# Walking through a computed binder design against NblA

The target is the phycobilisome degradation protein NblA from Nostoc.

Target sequence: MNEYDYLRAFVMERFDSEVTTEVDPLHDQHKLLLLQKNYLEAARLETLRDRILQELYIKRARAEEIINWLSLDNQLRRECTT

Starting binder sequence: SLKYWIEAKKDMKEIRKELAKLRPDMPASERMSIEDKIYDLLLSAMENVERATGIGPAAEAEKQ

Every structure and every gain, loss or tie described below is a computed estimate, not a laboratory measurement.

## 1. R16→K / I55→Y

R16 sits on the binder's first helix, where it lies over the target's L70, forms a salt bridge with the target's D73 and has the like-charged R77 close by. I55, in a loop, only grazes the target's R62. With both mutations in place, the design ranks level with the start, so the start remains the running best. K16 keeps the L70 contact and the D73 salt bridge, while Y55 holds no steady contact. The tie probably reflects the positive charge that lysine and arginine share.

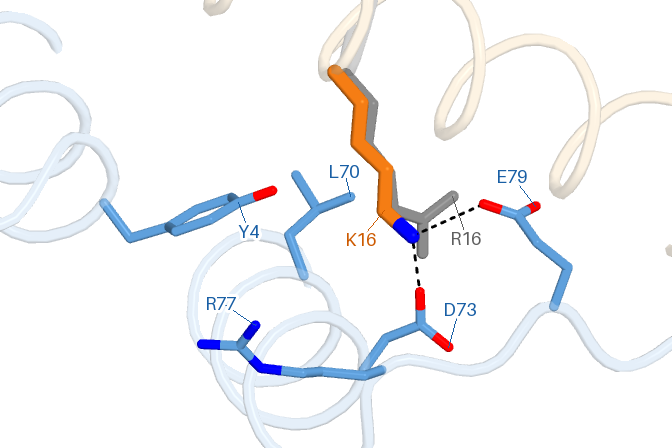
Close-up of R16→K, with the old side chain in gray, the new one in orange and the target's residues, including L70, D73 and R77, in blue. Here and below, any dashes link polar atoms that lie close in one sampled model; the discussion ignores those that don't recur across predictions.

## 2. W5→Y

W5, near the start of the first helix, rests against the target's W69. Changing it to tyrosine is predicted to leave binding about where it was, and the mutation is not carried forward. Y5 still lies against W69. Nearby, the binder's K9 now touches W69 and forms a salt bridge with the target's D73, and the binder's R16 touches the target's R77. One aromatic ring replaces another here, which may be why little changes.

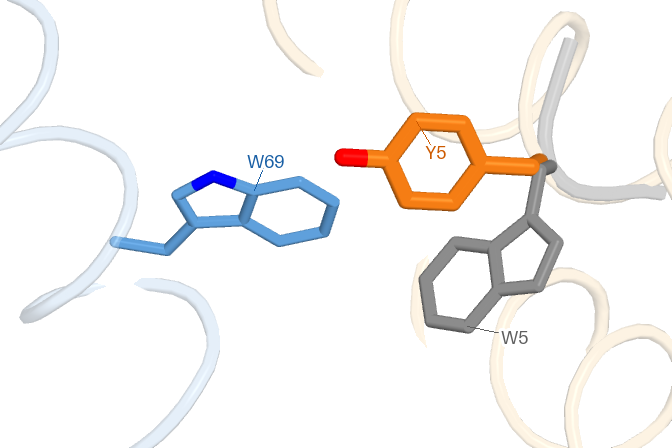
Close-up of W5→Y beside the target's W69.

## 3. E35→K

E35 is on the binder's second helix. It hydrogen-bonds to the target's Y6 and lies against the target's F10. The mutation to lysine is predicted to weaken binding, so the running best stays as it was. The model gives no pose for K35 that is reliable enough to read contacts from. Reversing the charge at this position may be part of the trouble, but the contacts cannot confirm it.

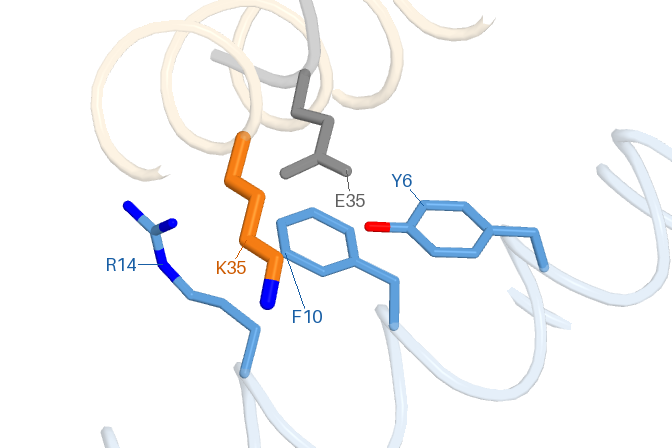
Close-up of E35→K, with the target's Y6, F10 and R14.

## 4. L22→K / L42→K

Two leucines change together. L22, in the loop between the first two helices, touches the target's Y6. L42, in the middle of the second helix, nestles among the target's V11, A63 and I66. The double mutant ranks far lower than the running best and is dropped. Again there is no dependable pose to interpret. Placing charged lysines against such oily surroundings is a likely cause, though the pair does not show how much each mutation contributes.

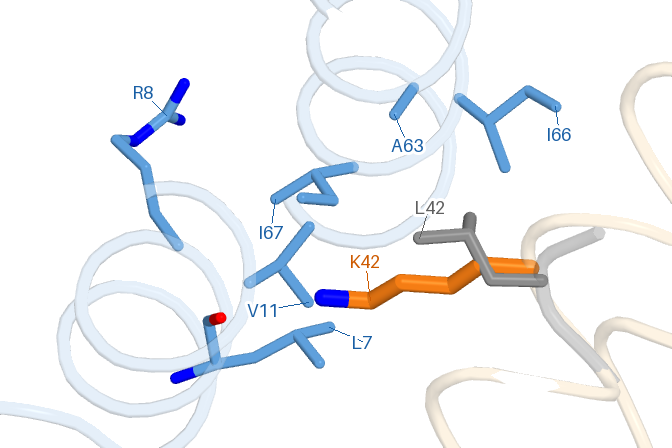
Close-up of L42→K, laid onto the earlier design's pose, with the target's V11, A63 and I66 among the residues drawn.

## 5. M12→E / M32→E

M12, on the first helix, lies against the target's W69 and L70. M32, early in the second helix, just reaches the target's R14. With both changed to glutamate, the design is expected to be a weaker binder, and the running best is unchanged. E12 keeps L70 but loses W69, and it sits near the target's D73, which is also negative. E32 touches R14 as slightly as M32 did. The binder's R16 loses its salt bridge with D73, while the binder's K9 gains one. The crowding of like charges around D73 may contribute, but the two mutations were not separated.

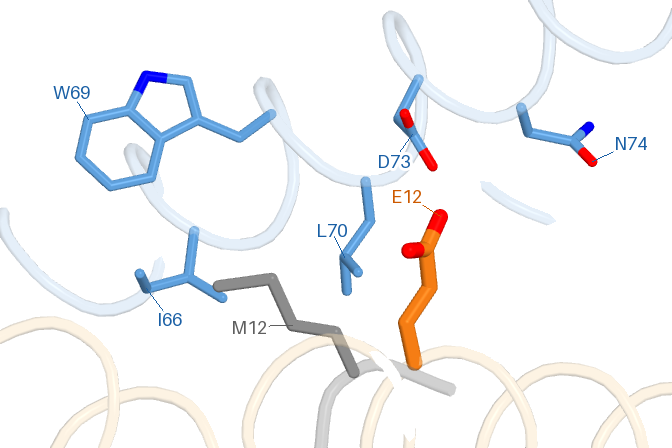
Close-up of M12→E, with the target's W69, L70 and D73 among the residues drawn.

## 6. V49→T

V49, toward the end of the second helix, rests on the target's W69. The mutation to threonine is predicted to strengthen binding, and T49 is carried forward in the new running best. The new side chain gives up W69 and hydrogen-bonds to the target's R62 instead. A plausible reason is that threonine's hydroxyl group can pair with a polar, charged neighbor, which valine cannot do.

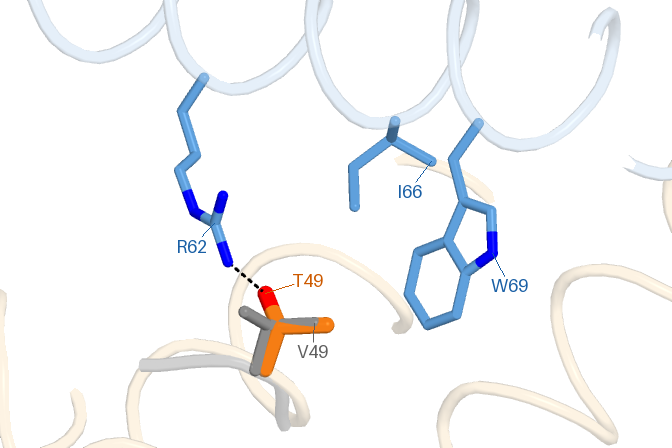
Close-up of V49→T, with the target's R62, I66 and W69.

## 7. D36→N

D36, on the second helix, forms a salt bridge with the target's R14. Asparagine is nearly the same size but has no charge. The mutant ranks on a par with the running best, which keeps D36. N36 replaces the salt bridge with a hydrogen bond to the same arginine. That retained polar contact may be enough to offset the lost charge.

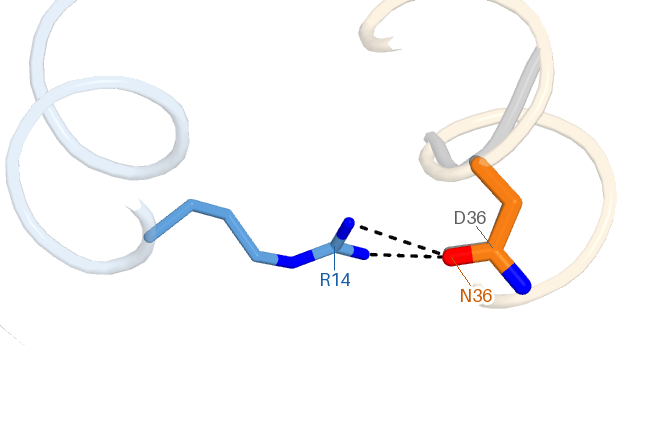
Close-up of D36→N beside the target's R14.

## 8. M12→D

This mutation is at M12 again, where methionine lies against the target's W69 and L70. Aspartate is shorter and negatively charged. The change is expected to reduce affinity sharply, and M12 stays. No trustworthy pose emerges for D12, so its contacts cannot be described. The likeliest reason is that a small charged group is a poor substitute for an oily side chain beside W69 and L70.

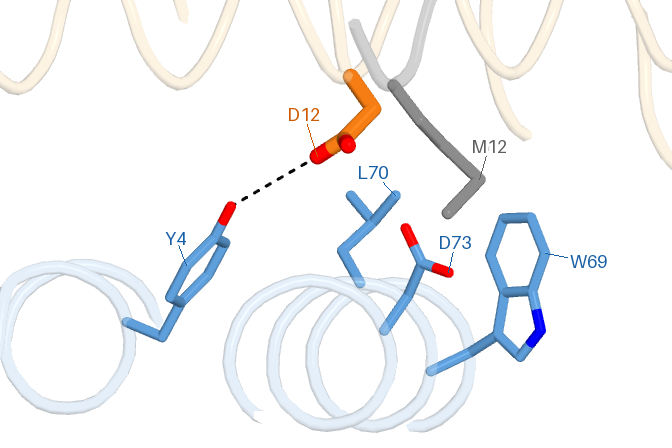
Close-up of M12→D, with the target's W69, L70 and D73 among the residues drawn.

## 9. M46→I / E50→L

Both residues are on the second helix. M46 touches the target's K59, R62 and A63, while E50 only brushes R62. Together the mutations rank better than the running best, and both are carried forward. I46 keeps all three contacts and adds the target's F15, and L50 now rests on the target's I58. Elsewhere, the binder's M12 reaches the target's I66, and T49 adds contact with R62, including a hydrogen bond from its backbone. The extra oily contact probably helps, but the credit cannot be divided between the two mutations.

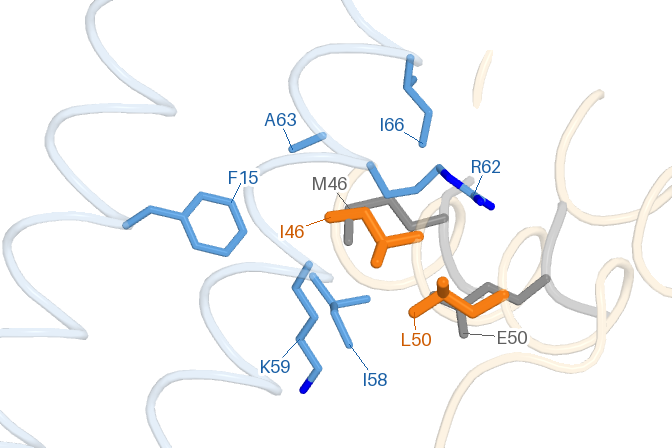
Close-up of M46→I / E50→L, with the target's F15, I58, K59, R62 and A63 among the residues drawn.

## 10. E35→M

In the running best, E35 hydrogen-bonds to the target's Y6, touches Y6 and F10, and forms a salt bridge with the target's R14. Methionine can make neither of those polar links. Even so, the mutant is expected to be a stronger binder, and M35 joins the running best. The new side chain lies against the target's Y6, L7 and F10. The binder's neighbors shift as well: R31 now touches Y6, M32 touches F10, and I38 trades F10 for L7, while L22 loses Y6 and Y39 loses a hydrogen bond to the target's E18. A long, uncharged side chain seems to suit this oily patch better than glutamate.

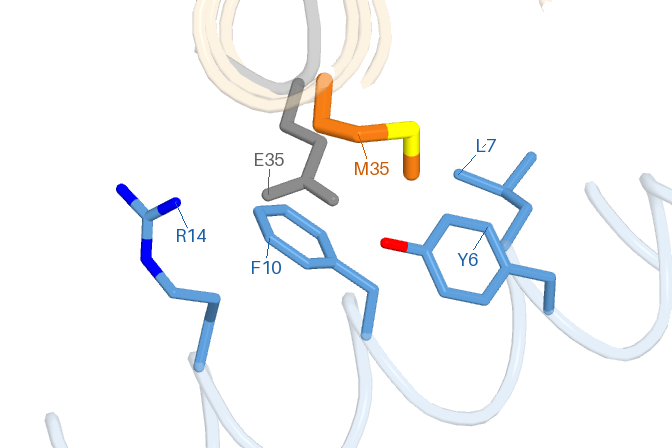
Close-up of E35→M, with the target's Y6, L7, F10 and R14.

## 11. I55→K

I55, in the loop after the second helix, makes only slight contact with the target's I58 and R62. Replacing it with lysine is predicted to make no real difference, and I55 is kept. K55 has no steady contact with the target. Since the original residue contributed so little contact, there was probably little to lose.

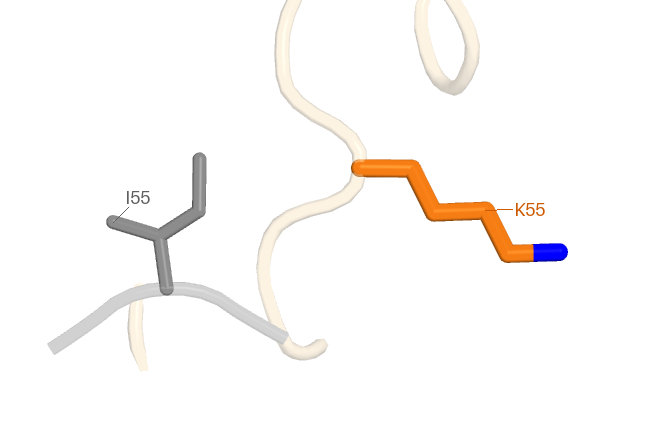
Close-up of I55→K, with the old binder laid onto the new pose and no target residue near enough to be drawn.

## 12. M12→R

M12 now touches the target's I66, W69 and L70. Arginine is long like methionine, but it carries a positive charge. The mutation is predicted to weaken binding severely, so methionine stays. R12 still reaches I66 and L70 but loses W69. Farther along the interface, T49 loses both of its hydrogen bonds to the target's R62, and I46 loses the target's K59. As with the acidic replacements, a charge appears to fit poorly against this oily patch.

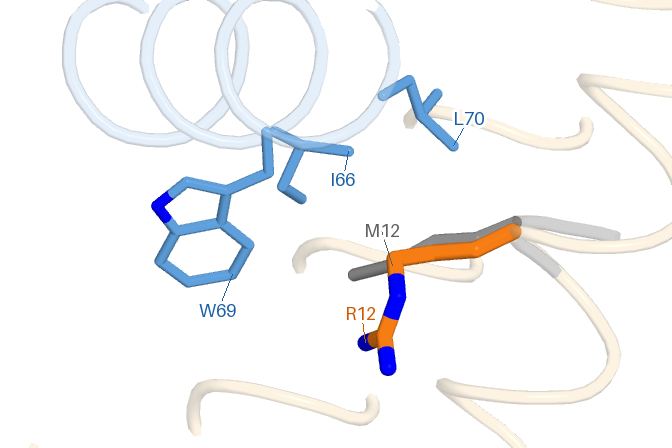
Close-up of M12→R, with the target's I66, W69 and L70.

## 13. I46→Y / L50→S

I46 touches the target's F15, K59, R62 and A63, and L50 rests on the target's I58. Tyrosine is much larger than isoleucine, and serine is smaller and more polar than leucine. The pair ranks far worse than the running best and is set aside. Y46 keeps only K59 and R62, and S50 has no steady contact. The binder's L42 also loses the target's V11 and A63, and T49 loses its backbone hydrogen bond to R62. The bulk of tyrosine may disturb the fit, but the loss of L50 could matter just as much.

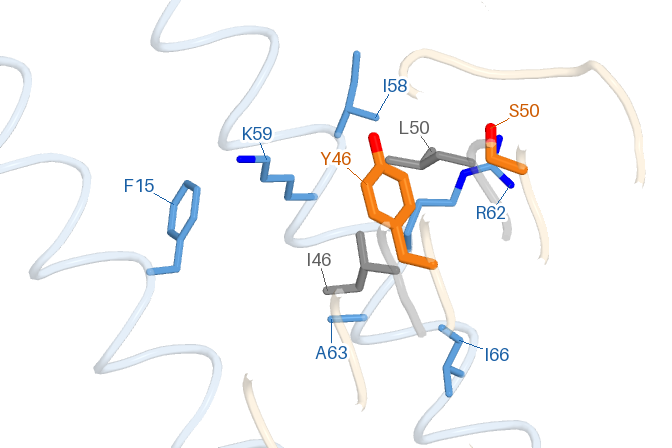
Close-up of I46→Y / L50→S, with the target's F15, I58, K59, R62 and A63 among the residues drawn.

## 14. Y39→I

Y39, on the second helix, lies against the target's V11 and R14. Isoleucine is smaller and has neither the ring nor the hydroxyl group. This mutant ranks about even with the running best, and Y39 is retained. I39 touches the target's F10 instead, while the binder's R31 loses the target's Y6. One oily contact may simply make up for another.

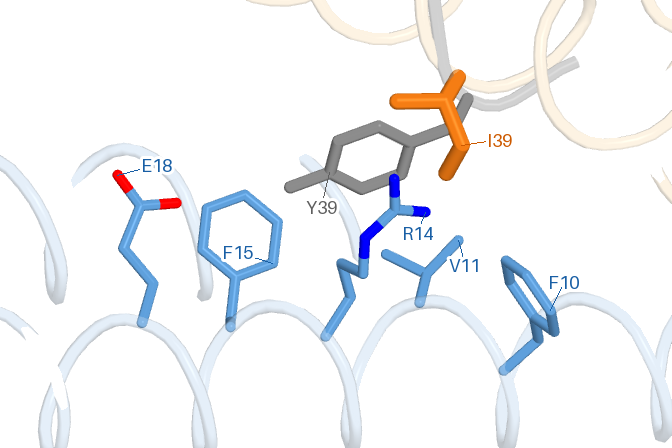
Close-up of Y39→I, with the target's F10, V11 and R14 among the residues drawn.

## 15. M35→V

M35 spans the target's Y6, L7 and F10. Valine is also oily, but shorter. The mutation is expected to reduce affinity by a wide margin, and M35 stays. V35 touches only F10, and the binder's R31 no longer contacts Y6. The natural inference is that valine is too short to cover the patch that methionine reaches.

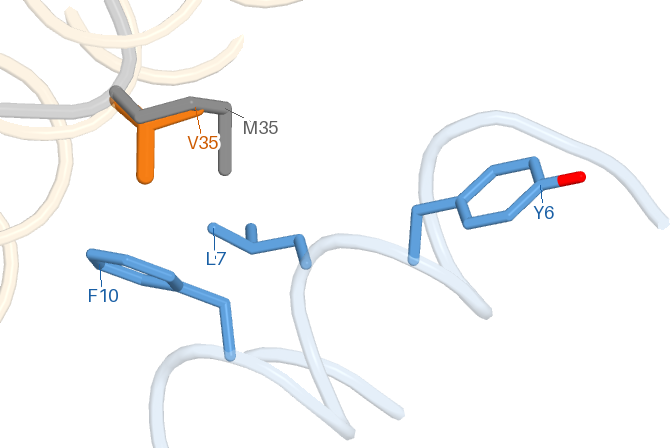
Close-up of M35→V, with the target's Y6, L7 and F10.

## 16. I46→V

I46 contacts the target's F15, K59, R62 and A63. Valine has a similar shape and is one carbon smaller. The two versions are predicted to bind about equally well, so I46 remains in the running best. V46 loses F15 but keeps the other three contacts. The close similarity of the two side chains probably accounts for the tie.

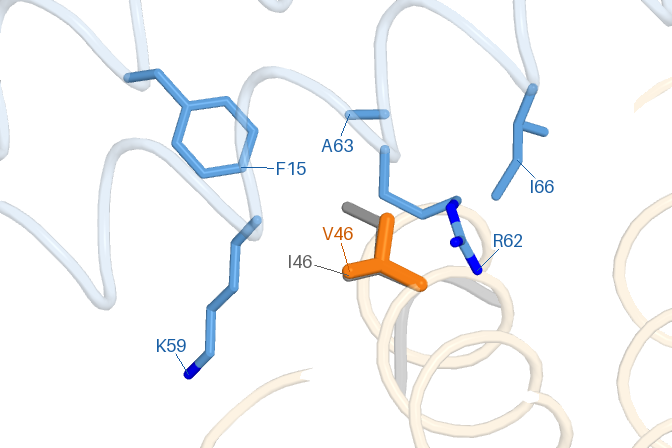
Close-up of I46→V, with the target's F15, K59, R62, A63 and I66.

## 17. R16→Y / M32→L

R16 forms a salt bridge with the target's D73 and has the target's R77 nearby, while M32 touches the target's F10. With both changed, the design ranks much lower, and neither mutation is kept. L32 still touches F10. Y16 lies on the target's L70, and its side chain hydrogen-bonds to both D73 and the backbone of L70. These contacts look reasonable and do not explain so large a drop. The loss of arginine's positive charge near D73 is one possibility, but the mutations were not tested apart.

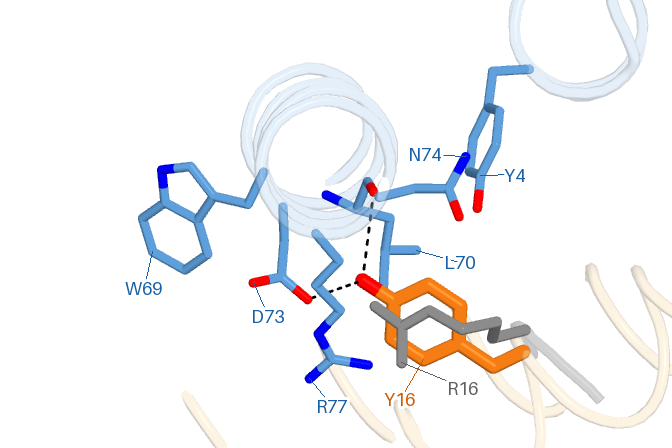
Close-up of R16→Y, with the target's L70, D73 and R77 among the residues drawn.

## 18. M12→L / Y39→L

M12 touches the target's I66, W69 and L70, and Y39 touches the target's V11 and R14. Both become leucine, which is oily and uncharged. The double mutant is predicted to be a weaker binder, and the running best stands. L12 keeps W69 and L70 but loses I66, while L39 moves to the target's F10. The shorter reach at position 12 may matter, but the pairing leaves that open.

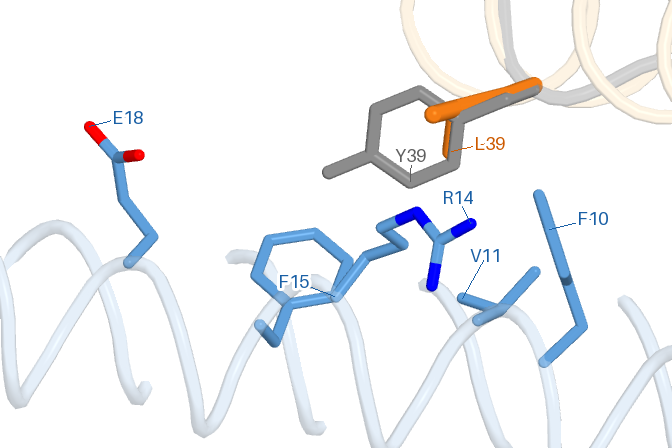
Close-up of Y39→L, with the target's F10, V11 and R14 among the residues drawn.

## The best design overall

The best design is the running best from round 10, which carries E35→M, M46→I, V49→T and E50→L. It is expected to be a far stronger binder than the start.

Final binder sequence: SLKYWIEAKKDMKEIRKELAKLRPDMPASERMSIMDKIYDLLLSAIENTLRATGIGPAAEAEKQ

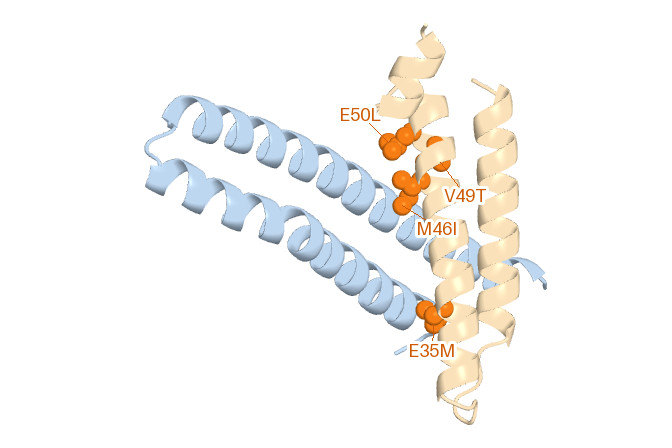
The whole final complex, with the target in pale blue, the binder in pale orange and the side chains that differ from the start shown as orange spheres.

## What this target wants from a binder

The predictions favor two binder helices that cover an oily surface on the target and place polar groups at chosen spots around it. On the first helix, position 12 faces the target's I66, W69 and L70 and favors methionine. Aspartate and arginine each do much worse there alone. Glutamate and leucine also appear in weaker designs, but each came with a second mutation. Position 5 accepts either tryptophan or tyrosine against W69. Position 16 tolerates lysine in place of arginine near D73, while tyrosine there is doubtful because it was tested only alongside M32→L.

On the second helix, position 35 wants a long, uncharged, oily side chain to cover Y6, L7 and F10. Methionine is favored, valine appears too short, and lysine does worse than the original glutamate. Position 46 suits a compact, oily residue, with isoleucine and valine about equal; tyrosine is suspect, though it was tested only with L50→S. Leucine at position 50 can rest on I58, but its own share of the gain is unknown. Threonine at 49 is favored for its link to R62.

Some positions are more forgiving. Position 36 accepts aspartate or asparagine facing R14, position 39 accepts tyrosine or isoleucine, and position 55 hardly seems to matter. L42 sits among V11, A63 and I66, and the poor result with lysines at 22 and 42 argues for keeping it oily, though that pair was never separated. I15 and L19 also make oily contacts, with L70 and with E3, Y4 and L7 respectively, but neither was varied.

The main things to avoid are charges against the W69 and L70 patch and side chains too short to cover Y6 and L7. A new contact is not enough on its own: the tyrosine at position 16 gained hydrogen bonds in a design that ranked far worse.